The target is an ArsR family transcriptional regulator from Streptomyces.

Target sequence: MNREGPVVLVDGEGVPVPEPLGKLIGFARARILILLDTPRSTSDLVALGGQALGSVGNHLKVLRDACLVERQRVGRSVLYRRTDVGEIIVKASER

Starting antibody Fv, numbered sequentially along each chain: VH: QVQLQQPGAELVKPGASVRLSCKASGYTFTSNSMYWVRQRPGQGLQSIGGIKILTDKINFNERFKTKATLTVDKSSSIAYLQLNSLTSEDSAVYYCTRDSRSSPWEGLPYWGQGTLVTVSA VL: DIQMTQTTSSLSASLGDRVTISCRASQDISKFLNWYQQKPDGTVKLLIYYTDQLQSGVSSRFSGSGSGTDYSLTIKNLEQEDIATYFCQQSGSTPVTFGGGTKLEIK

All structures and outcomes described here are computed predictions, and none has been verified by measurement.

## Step 1: light 32

In a word, the prediction for light F32→V is worse. The phenylalanine, in CDR-L1, lies against target T38, P39 and L79, whereas valine makes no lasting contact. The smaller side chain probably cannot reach this largely nonpolar patch. The starting design stands.

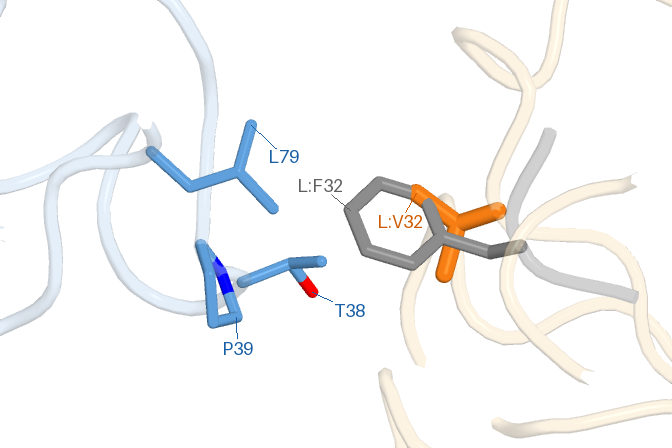
Light F32→V beside target T38, P39 and L79, with the old side chain gray, the new one orange and target residues blue. Each close-up shows one of several predicted models, with close polar atoms joined by dashes; only those that persist from model to model count as bonds in the text.

## Step 2: heavy 56 and 105, light 92

For heavy D56→E + heavy W105→F + light G92→E, the predicted difference in binding is essentially none. Heavy F105 keeps the tryptophan's contact with target P39 and adds Q72, L79 and R81. Light E92 gains a backbone hydrogen bond to target T38 and a salt bridge with R40. However, heavy 56 stops brushing target K91, and heavy K52 loses its salt bridge with target D37. Gains and losses may cancel, and the changes are not kept.

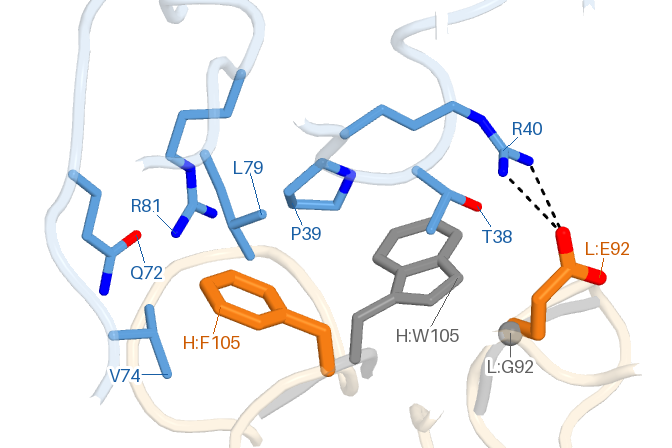
Heavy W105→F + light G92→E with target T38, P39, R40, Q72, V74, L79 and R81.

## Step 3: heavy 52

The change heavy K52→L loosens the binder's modelled hold on the target. Although it sits near the positive target R82, this CDR-H2 lysine forms salt bridges with target D37 and E87. Leucine merely rests against E87, which suggests that the charge matters more than nonpolar contact here. Lysine stays.

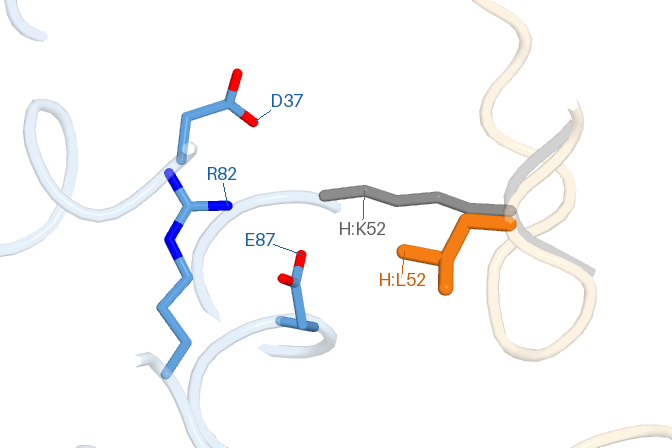
Heavy K52→L with target D37, R82 and E87.

## Step 4: heavy 52 and 103, light 50

With heavy K52→R + heavy S103→V + light Y50→F in place, predicted binding is about the same as for the best design so far. Heavy R52 preserves both salt bridges and adds a hydrogen bond to the backbone of target D37. Light F50 covers target V74, S77 and L79 as tyrosine does, and heavy 103 remains marginal. Meanwhile, heavy R101 loses its contacts with target E70, Q72 and R81, perhaps offsetting any gain. The set is dropped.

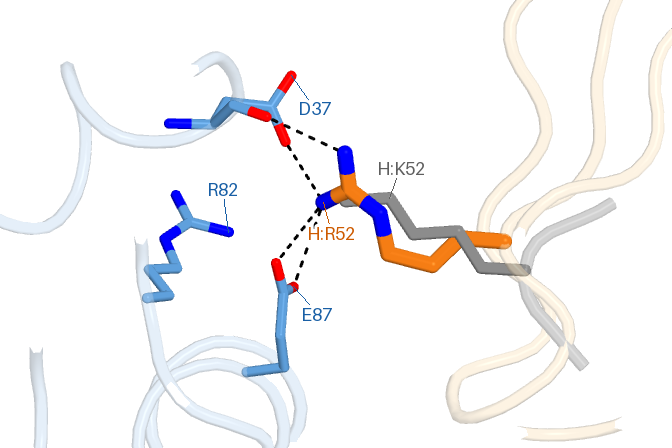
Heavy K52→R with target D37, R82 and E87.

## Step 5: heavy 55

Given heavy T55→N, the binder is expected to bind less strongly. This CDR-H2 threonine sits against target E87 and K91 on a helix and makes a backbone hydrogen bond to K91. Asparagine still touches K91 but loses the rest, so threonine's compact, branched shape seems the better fit and is retained.

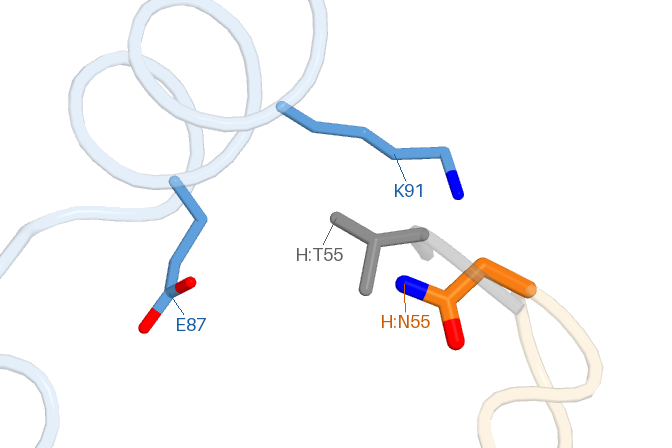
Heavy T55→N with target E87 and K91.

## Step 6: light 50

Put briefly, light Y50→L is predicted to be far worse. The tyrosine, in CDR-L2, spans target strand residues V74, S77 and L79. The leucine variant cannot be placed reliably on the target, so its contacts are unknown. Since phenylalanine is tolerated within the set in step 2's successor at this site, step 4, a flat aromatic ring may be what this surface needs. Tyrosine stays.

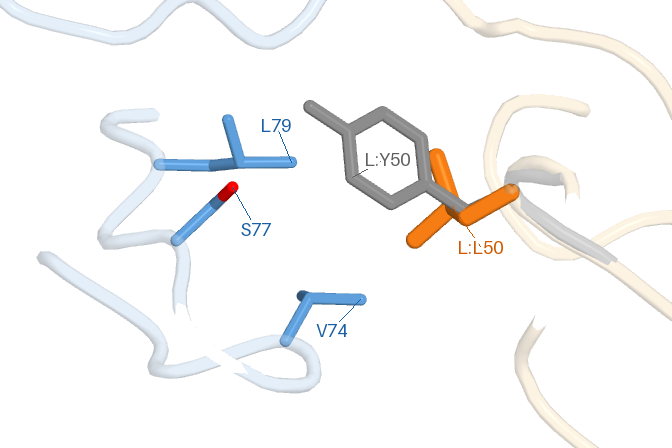
Light Y50→L, laid onto the earlier design's pose, with target V74, S77 and L79.

## Step 7: light 92

For light G92→S, computed binding shows no clear increase or decrease. Glycine in CDR-L3 only grazes target T38 and R40, while serine makes a backbone hydrogen bond to T38. That bond alone apparently adds little, and the change is set aside.

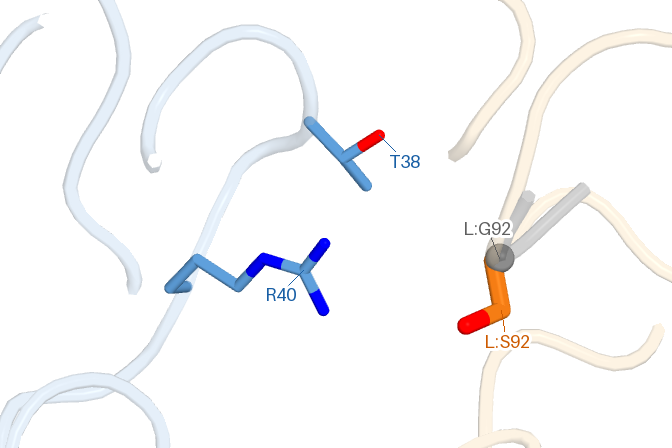
Light G92→S with target T38 and R40.

## Step 8: heavy 106

The change heavy E106→R makes the predicted hold far looser. The CDR-H3 glutamate has only a glancing contact with target Q72, and the variant has no dependable binding arrangement, so the contacts do not explain the loss. A bulkier, positive side chain may be unwelcome near target arginines such as R81. The starting design remains the best so far.

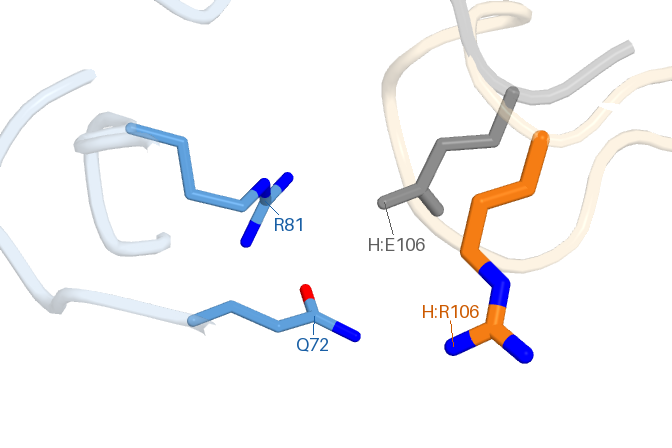
Heavy E106→R with target Q72 and R81.

## Step 9: heavy 104

With heavy P104→F in place, modelled binding is stronger than for the best design so far. The CDR-H3 proline has no persistent contact, whereas phenylalanine lies across target strand residues E70, R71, Q72, L79 and R81. Long polar side chains have hydrocarbon stems that can support a ring.

The binder also shifts. Heavy R101 trades its bonds to target E70 and Q72 for a backbone hydrogen bond to R81 and a salt bridge with D84, and heavy E106 replaces heavy W105 against target P39. The gain may reflect both the new ring and a loop freed from proline's constraint. The change is carried forward.

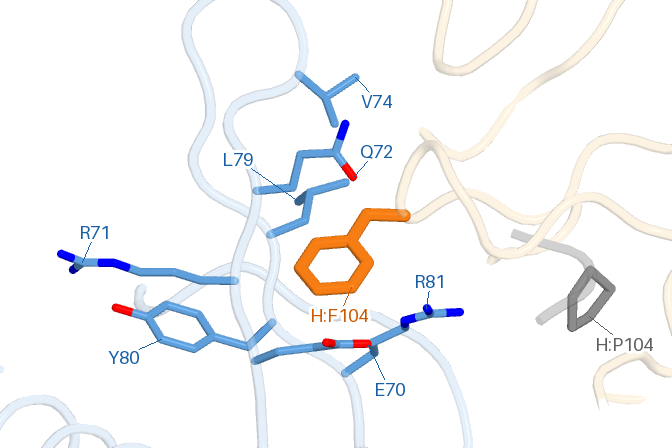
Heavy P104→F, with the old binder laid onto the new pose, beside target E70, R71, Q72, V74, L79, Y80 and R81.

## Step 10: heavy 52 and 56, light 32

If the binder takes heavy K52→T + heavy D56→S + light F32→L, it is expected to bind far less strongly. The variant yields no trustworthy complex. It gives up the lysine that pairs with target D37 and E87, a faint contact with target K91, and the ring over target P39 and L79. Steps 1 and 3 make heavy 52 and light 32 plausible causes, but their shares cannot be separated. Nothing is kept.

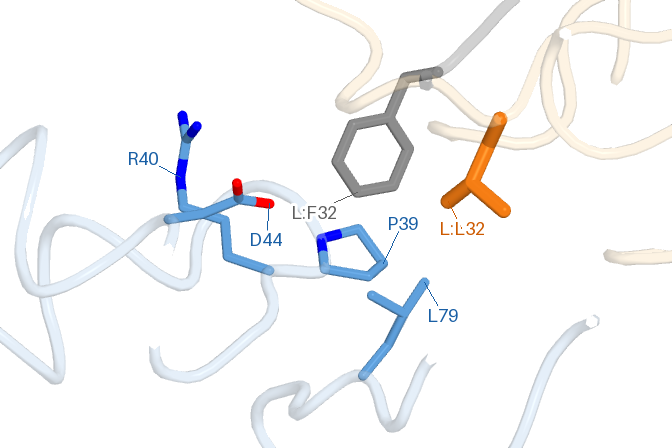
Light F32→L with target P39, R40, D44 and L79.

## Step 11: light 94

The one-word prediction for light T94→N is better. Threonine in CDR-L3 only skims target D37 and T38, while asparagine forms a hydrogen bond with D37. Its amide reaches farther than threonine's hydroxyl and probably suits the acidic partner. Light N94 joins heavy F104 in the best design so far.

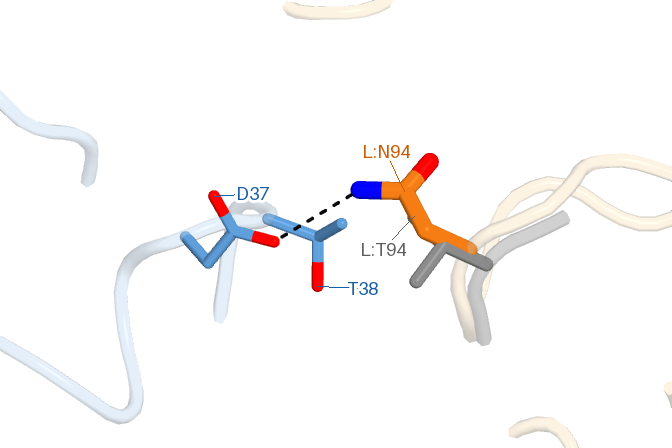
Light T94→N with target D37 and T38.

## Step 12: heavy 103

For heavy S103→D, the computed effect on binding is a decrease. This CDR-H3 serine lightly touches target Q72 and R81, and aspartate is just as peripheral, beside target Q72 and V74. The contacts offer no clear explanation, though a charge without a partner may be costly. Serine stays.

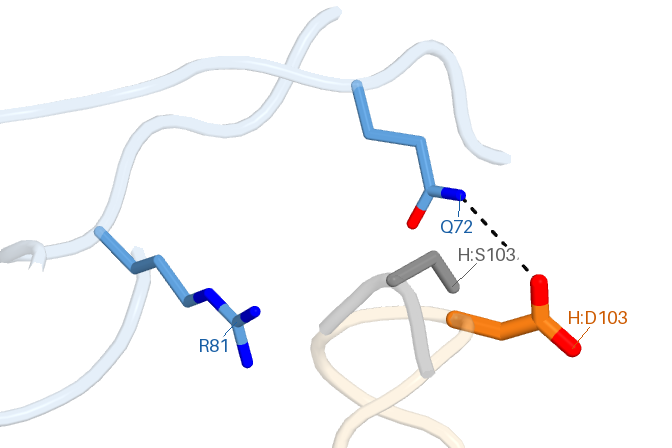
Heavy S103→D with target Q72 and R81.

## Step 13: light 92

The change light G92→F tightens the predicted hold. Glycine by now makes a backbone hydrogen bond to target R40. Phenylalanine keeps it, adds another to target T38 and reaches target L48. Light S30 also gains a hydrogen bond to target D44, although heavy R101 loses its salt bridge with target D84. Serine bonds to target T38 without benefit in the earlier setting of step 7, so the ring's nonpolar surface may make the difference. The change is kept.

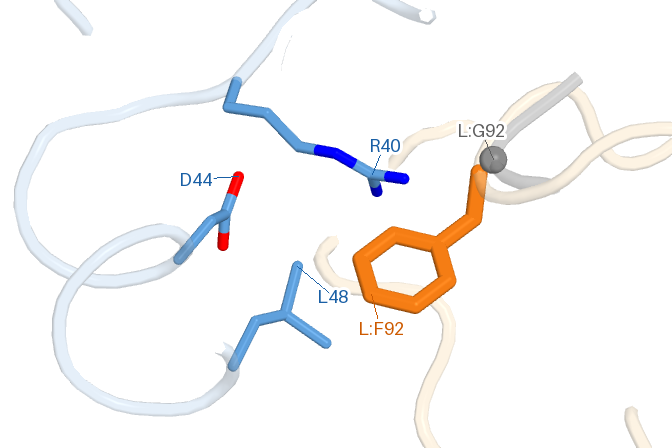
Light G92→F with target R40, D44 and L48.

## Step 14: heavy 52 and 104, light 92

With heavy K52→R + heavy F104→P + light F92→S in place, predicted binding is far weaker than for the best design so far. Heavy R52 keeps the salt bridges but loses a hydrogen bond to the backbone of target D37. Heavy P104 leaves the target's strands, and light S92 retains only the backbone bond to target R40. Light S30 releases target D44, while heavy E106 gains a hydrogen bond to target Q72. Removing two rings that each helped on introduction probably explains much of the loss. The set is discarded.

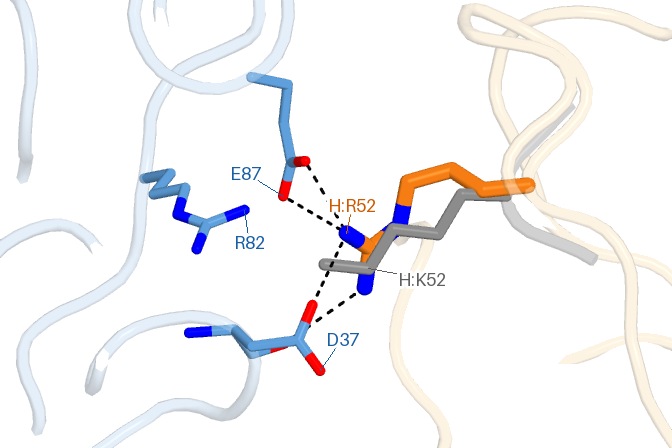
Heavy K52→R beside target D37, R82 and E87.

## Step 15: heavy 58 and 106, light 95

Given heavy I58→T + heavy E106→Q + light P95→K, the binder is expected to bind more strongly. None of the old residues has a steady contact, and neither does heavy T58 in CDR-H2. Heavy Q106 settles against target L79, and light K95 in CDR-L3 forms salt bridges with target D11 and E13. Heavy K57 also pairs with target E94, while light F92 gains target V10 and loses its bond to T38. The new charge pairs are a plausible source of the gain, but no change is tested alone. All three are kept.

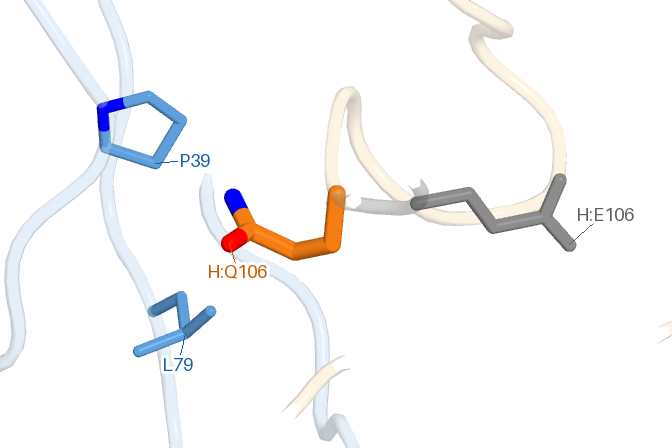
Heavy E106→Q with target P39 and L79.

## The resulting design

The best design overall carries heavy I58→T + P104→F + E106→Q and light G92→F + T94→N + P95→K. It is predicted to bind far better than the start, through a confidently modelled interface.

Final sequence: VH: QVQLQQPGAELVKPGASVRLSCKASGYTFTSNSMYWVRQRPGQGLQSIGGIKILTDKTNFNERFKTKATLTVDKSSSIAYLQLNSLTSEDSAVYYCTRDSRSSFWQGLPYWGQGTLVTVSA VL: DIQMTQTTSSLSASLGDRVTISCRASQDISKFLNWYQQKPDGTVKLLIYYTDQLQSGVSSRFSGSGSGTDYSLTIKNLEQEDIATYFCQQSFSNKVTFGGGTKLEIK

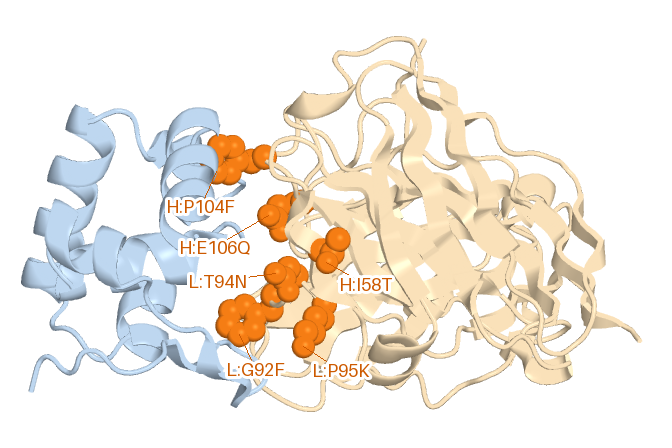
The whole final complex, with the target pale blue, the binder pale orange and side chains that differ from the start as orange spheres.

## What this target wants from a binder

The predictions favor aromatic rings at heavy 104 and light 50 over the target's strands, at light 32 against target P39 and L79, and at light 92 beside target V10 and R40.

They also favor partners for the target's acidic residues: a positive side chain at heavy 52 for D37 and E87, and an amide at light 94 for D37. Less certainly, they favor lysines at light 95 for target D11 and E13 and at heavy 57 for target E94. Threonine suits heavy 55, against target E87 and K91.

The predictions argue against aliphatic replacements for the rings at light 32 and 50, loss of charge at heavy 52, asparagine at heavy 55 and proline at heavy 104. Even at positions with little contact, they disfavor aspartate at heavy 103 and especially arginine at heavy 106.